Student: Which surface of the target does this binder cover?

Tutor: A patch of strands and adjoining loops on a cupin type-1 domain-containing protein from Actinomycetes, where a tryptophan and several small nonpolar residues lie among charged ones. The minibinder has 93 residues and meets the patch mainly with helices. All structures and changes in binding here are predicted, not measured.

Student: The target sequence is: MASQQHNGSLYTGQEGILPPEGVYRDARGEIINLPPFPTVGVLVINSRRTAVRGNHWHANESHLMYVASGRMLYIEEDENGELFTLEMGSQDAVVSPRGRAHCTVFLEDSVIVVLSDADRTGRRYEDEVVRVPPLNERLDLSRYGLGR

The starting binder, our first baseline, is: MSEEERIRRRAERLRERLTEEEREKIRRLARSGGREDREGFLAFARRAVAILETESAEETMAALYSSGLFRPADPGAAWRIVEEAAEERRRAR

The predicted pose of the binder on its target:
Amino acid sequence: MASQQHNGSLYTGQEGILPPEGVYRDARGEIINLPPFPTVGVLVINSRRTAVRGNHWHANESHLMYVASGRMLYIEEDENGELFTLEMGSQDAVVSPRGRAHCTVFLEDSVIVVLSDADRTGRRYEDEVVRVPPLNERLDLSRYGLGR
Amino acid sequence: MSEEERIRRRAERLRERLTEEEREKIRRLARSGGREDREGFLAFARRAVAILETESAEETMAALYSSGLFRPADPGAAWRIVEEAAEERRRAR
Repeated sequence: MASQQHNGSLYTGQEGILPPEGVYRDARGEIINLPPFPTVGVLVINSRRTAVRGNHWHANESHLMYVASGRMLYIEEDENGELFTLEMGSQDAVVSPRGRAHCTVFLEDSVIVVLSDADRTGRRYEDEVVRVPPLNERLDLSRYGLGR
Repeated sequence: MSEEERIRRRAERLRERLTEEEREKIRRLARSGGREDREGFLAFARRAVAILETESAEETMAALYSSGLFRPADPGAAWRIVEEAAEERRRAR
């Protein structure tokens, strides 16, 4: 199995799972500083265990996906068409670069926060997605208890 | 027919209708997303739209991607050129 490089032809964040910039806890709870990301729009996505989202790439958008709670499998296709996966839990983040096909498979009920570098209103939103055959079906996911 | 099957069939149609020379040319053009040879890429996009008989940039890009012929280095530039070809076809209707 080969380790793949993300080349500079797409928006490049850090490869792999990004930890928070800081986590500050006291008796009232915690404050989590997310990794820096050029942000124009923000979404919160609630998903049930076994849901699959994505299976697309964005022509004009990169985004950071932050797991606020739960656990998901992030799948991305690199420039050579090879897949890699990251198992992500609470406080993990990943940058999904423009032009890279990806999907998420939720291993638990989860809340993710998505920071987008593209205007999701008007025309830029309409340039957003190119659907692809499901990436998750190209992998044997039985080791995660989901199977098919 | 599912959307996934539709994309797969379109990708197969592209592979069947494009010559080996055309496939090699598009792999090279994809590196720049049309910046180095805009007219060459637009001509290809027009041909792809015609082969697929579609007025949708999304469907064309999905088929190109699924065919293995197209991983653009500059996906925004590529999108704009394919949209131009699709729009030309829409206007011809």

The first mutant is Y65V. The binder's Y65, in helix 4, rests against target W57, E77, A101 and V132 and hydrogen-bonds to E77. Is the mutant expected to bind worse?

Tutor: Yes, far worse. It cannot be placed reliably on the target, so its contacts are unknown. Valine is probably too short to cover the surface that the ring spans, and it has no hydroxyl. Y65 stays.

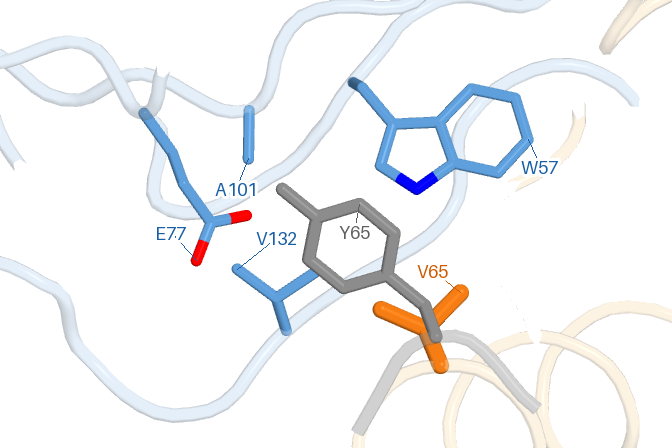
Y65V beside target W57, E77, A101 and V132, with the old side chain gray, the new one orange and target residues blue. Throughout, dashed lines are the polar contacts of just the one model drawn; some don't hold up in repeat predictions, and the text doesn't count them.

Student: In helix 5, the binder's W79 lies against target A59, D127 and V130. Is W79F predicted to bind more strongly?

Tutor: No, it appears to bind more weakly, and its position on the target is uncertain. In this baseline, the larger ring may supply contact that the binder cannot spare.

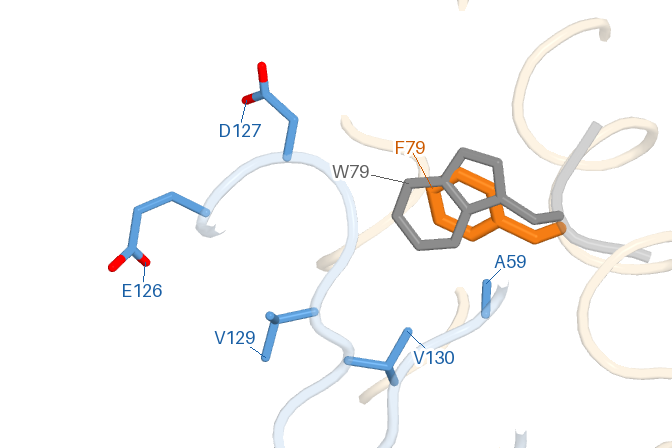
W79F with target A59, D127 and V130.

Student: The binder's G76, also in helix 5, makes a backbone-to-backbone hydrogen bond with target A59. Is G76L likely to harm binding?

Tutor: No, it is likely beneficial, and it becomes the baseline. Leucine reaches target W57, A59, R98 and G99, plausibly filling space that glycine leaves empty. The binder also shifts: its Y65 switches hydrogen-bond partner from target E77 to W57 and gains contact with V130 and P133, while binder E4 and S66 lose touch with target P134 and P133, respectively. The benefit may partly reflect that rearrangement.

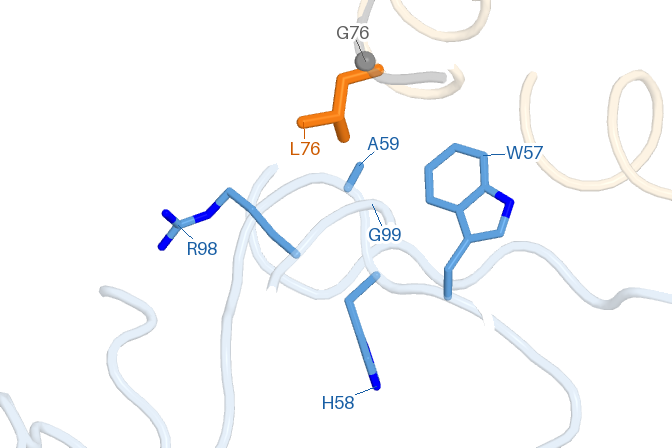
G76L, with the old binder laid onto the new pose, near target W57, A59, R98 and G99.

Student: The binder's E58, in helix 4, now only grazes target E128, V129 and V130. Suppose I claim that E58A binds better than the baseline. Do you agree?

Tutor: I agree, it is predicted to bind better, and it is carried forward. Alanine sits against target D127, while binder R71 loses a contact with target E77. With the target's acidic E126, D127 and E128 nearby, removing a negative charge probably relieves repulsion.

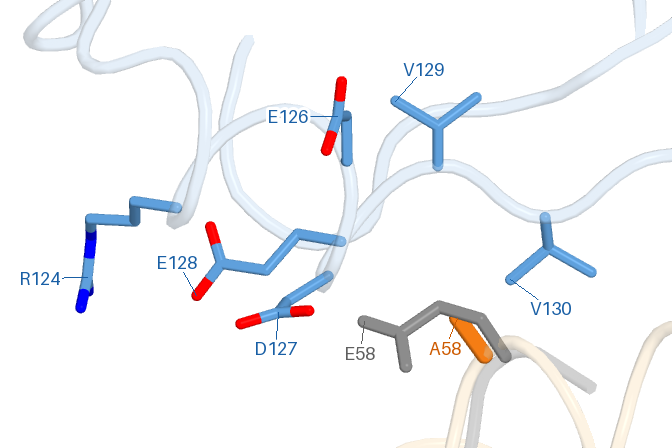
E58A beside target E126, D127, E128, V129 and V130.

Student: The binder's loop residue A73 just brushes target E79. Should we expect A73I to bind worse?

Tutor: No, about equally in the predictions. Isoleucine also only brushes E79, so the extra bulk seems to find nothing useful to cover. The baseline keeps alanine.

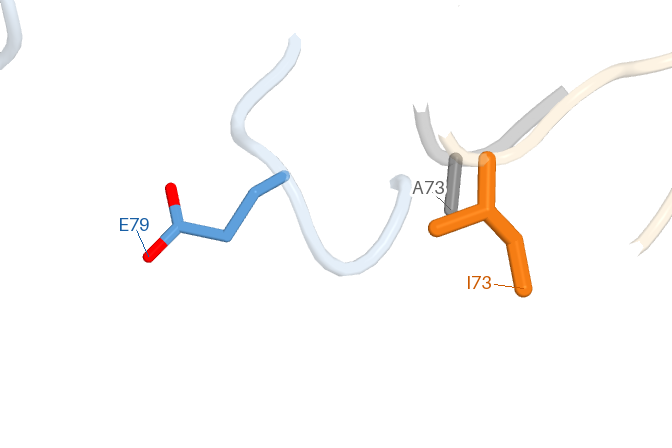
A73I near target E79.

Student: The binder's E4, in helix 1, has no lasting contact with the target in this baseline. Is E4L predicted to bind more strongly?

Tutor: No, it appears weaker, so E4 stays. Leucine makes no lasting contact either, and the interface doesn't explain the loss.

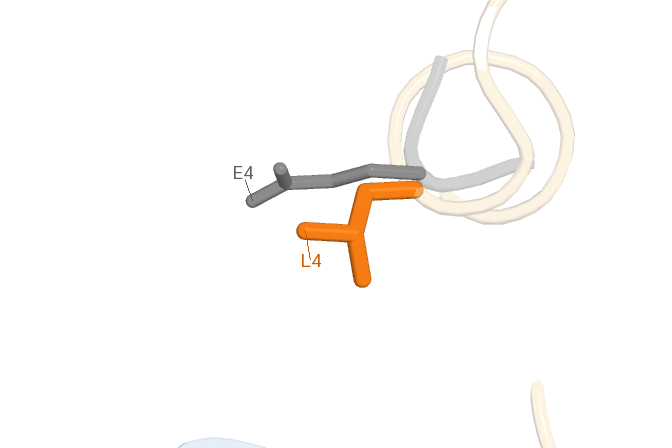
E4L, with no target residue close enough to be drawn.

Student: The binder's L76 nestles against target A59, R98 and G99. Is L76Y likely to be harmful?

Tutor: Yes, likely very harmful. Tyrosine still meets target A59 and R98 and even hydrogen-bonds to R98, but contact with G99 is gone. A rigid ring may fit these loops too poorly for the new bond to compensate.

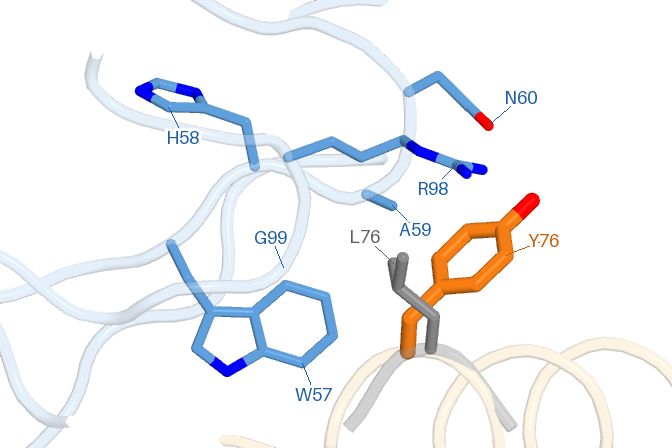
L76Y among target W57, A59, N60, R98 and G99.

Student: L76F replaces the same leucine, with the same contacts, by a ring lacking the hydroxyl. My claim is that it beats the baseline. Agree or disagree?

Tutor: Disagree; its computed binding is far worse. No dependable placement emerges, but the result suggests that tyrosine's hydroxyl is not the main trouble.

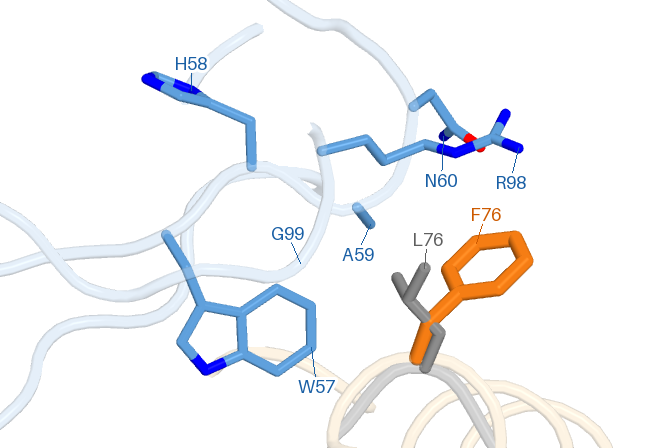
L76F with target W57, A59, R98 and G99.

Student: And L76W, in place of that leucine beside target A59, R98 and G99? Is it expected to bind worse?

Tutor: Yes, far worse, again without a trustworthy pose. Taken together, the aromatic substitutions suggest that this site accommodates a branched aliphatic side chain better than a broad, flat one. Leucine stays.

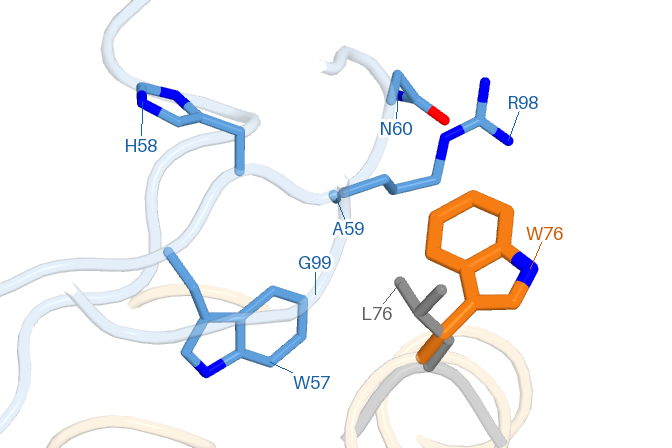
L76W near target H58, A59, R98 and G99.

Student: The binder's M61, in helix 4, presses against target W57 and V130. Is M61Q predicted to strengthen binding?

Tutor: No, it appears to weaken it greatly, and M61 is retained. Glutamine keeps the contact with target W57 but loses V130. It is similar in size to methionine, so the likely problem is a polar amide against a nonpolar surface.

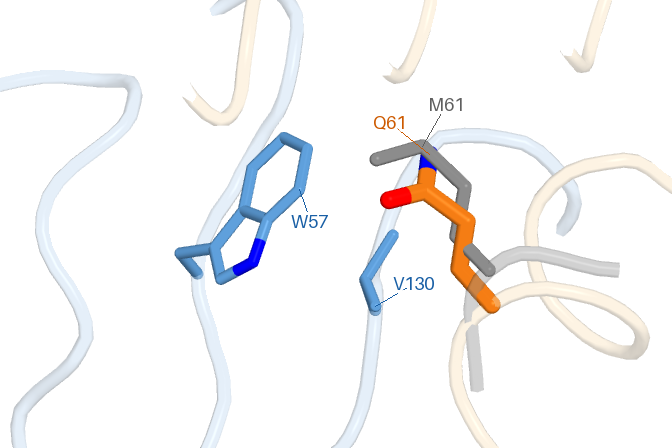
M61Q beside target W57 and V130.

Student: Back to the binder's L76 and its contacts with target A59, R98 and G99. Is L76R likely to hurt?

Tutor: Yes, it likely does, so the baseline stands. Arginine hydrogen-bonds to the backbone of target A59 and lies along R98 and G99. It also brings a positive charge close to R98, and that repulsion may outweigh the bond.

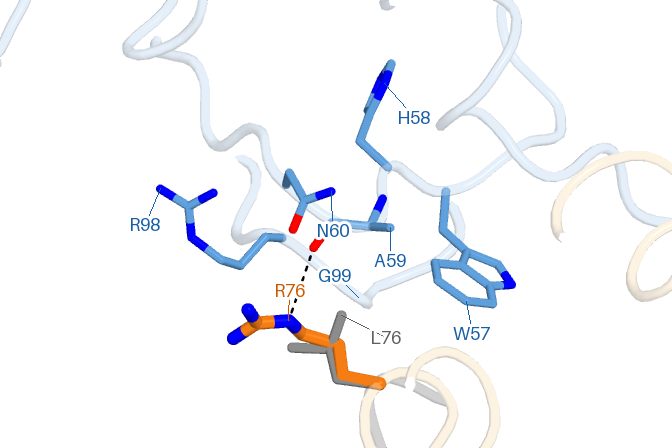
L76R among target A59, N60, R98 and G99.

Student: The binder's S66, in helix 4, has no consistent partner on the target. Would you agree that S66Y is a better binder than the baseline?

Tutor: Yes, it is modelled to bind better and becomes the new baseline. Tyrosine lies against target V132 and P133 and hydrogen-bonds to the V132 backbone. It probably bridges a gap that serine is too short to cross.

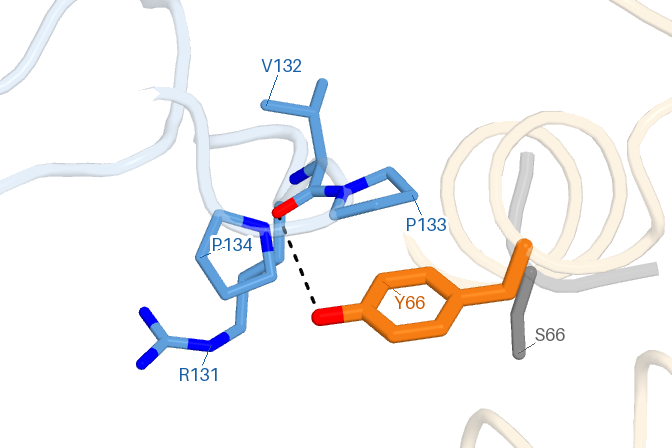
S66Y with target R131, V132, P133 and P134.

Student: Now Y66L/R71Q/L76E. The binder's Y66 has those contacts with target V132 and P133, its loop residue R71 skims target E77 and G81, and its L76 meets target A59, R98 and G99. Is this mutant expected to bind worse?

Tutor: Yes, far worse, and none of it is kept. Its pose is unreliable. Losing tyrosine's hydrogen bond or putting a charge in leucine's place could each matter, but the loss cannot be assigned to any single substitution.

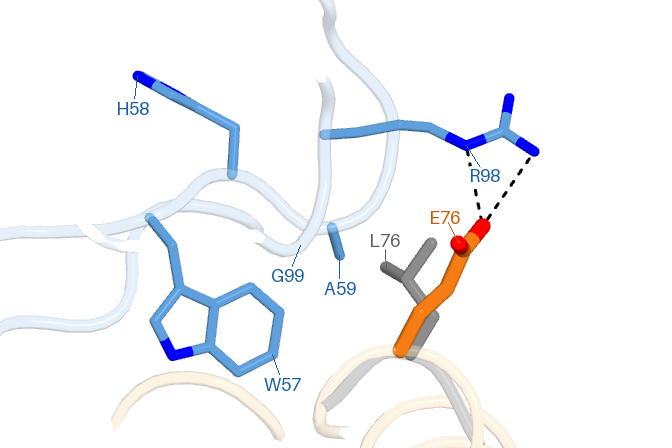
L76E, from Y66L/R71Q/L76E, near target W57, A59, R98 and G99.

Student: The binder's Y65 currently hydrogen-bonds to target W57 and covers W57, V130 and V132. Is Y65K predicted to bind more strongly?

Tutor: No, it appears much weaker. Lysine forms a salt bridge with target E77 and touches V132 and P133, but gives up W57 and V130. As with valine, the likely cost is losing tyrosine's broad fit, so Y65 remains.

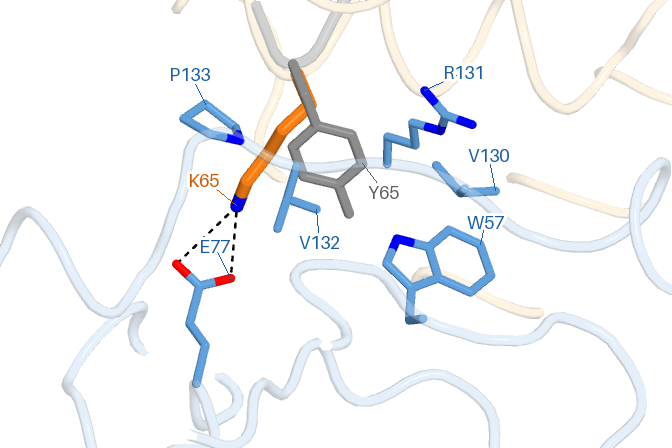
Y65K beside target W57, E77, V130, V132 and P133.

Student: Consider E3S/A62S/W79F. The binder's E3, in helix 1, forms a salt bridge with target R131, which binder A62 in helix 4 also touches. Its W79 now meets target W57, A59, E128 and V130. Is the combination likely to be harmful?

Tutor: No, likely beneficial, and it is carried forward. Binder S3 lets go of the target, S62 adds a hydrogen bond to the backbone of target R131, and F79 keeps target W57, A59 and V130. Elsewhere, binder Y66 reaches target R131, binder L76 touches target W57, and binder R71 hydrogen-bonds to the backbone of target D78. These bonds may help, but no substitution can be credited alone. W79F is unfavorable in the starting design, so either its new surroundings suit it or the other changes outweigh its cost.

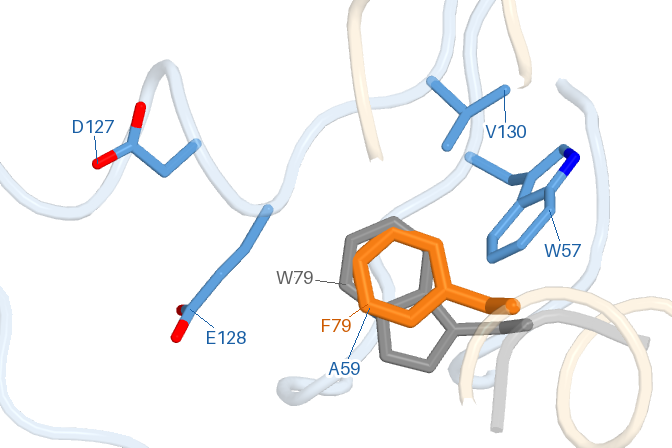
W79F, from E3S/A62S/W79F, with target W57, A59, E128 and V130.

Student: Which design ranks best overall?

Tutor: The one carrying E3S/E58A/A62S/S66Y/G76L/W79F. It has a confidently modelled interface and is predicted to bind far better than the start. Its sequence is: MSSEERIRRRAERLRERLTEEEREKIRRLARSGGREDREGFLAFARRAVAILETESAAETMSALYYSGLFRPADPLAAFRIVEEAAEERRRAR

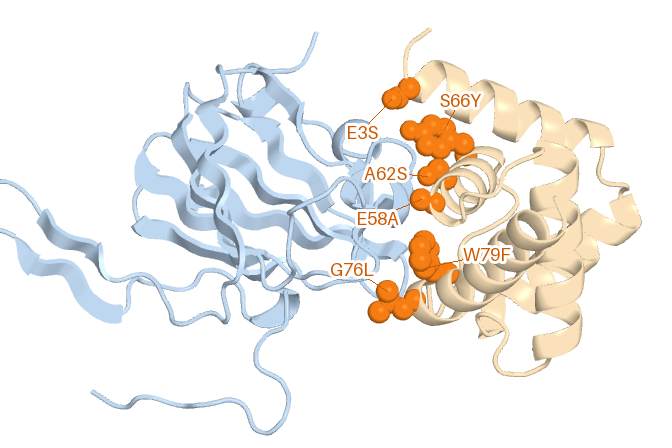
The whole final complex, with the target pale blue, the binder pale orange and side chains that differ from the start as orange spheres.

Student: So what does this target want from a binder?

Tutor: The predictions favor nonpolar cover over target W57 and V130, supplied by the binder's M61, Y65 and an aromatic residue at 79. At binder position 76, they favor a medium-sized aliphatic side chain, leucine, against target A59, R98 and G99. Along the target's R131 and V132 strand, they favor tyrosine at binder 66 for contact and a backbone hydrogen bond, perhaps helped by serine at 62. Binder 58 does better small and uncharged beside the target's acidic stretch.

They argue against aromatic rings or arginine at binder 76, a polar amide at 61, and valine or lysine at 65. A new hydrogen bond or salt bridge is not expected to repay a poorer nonpolar fit at these central positions.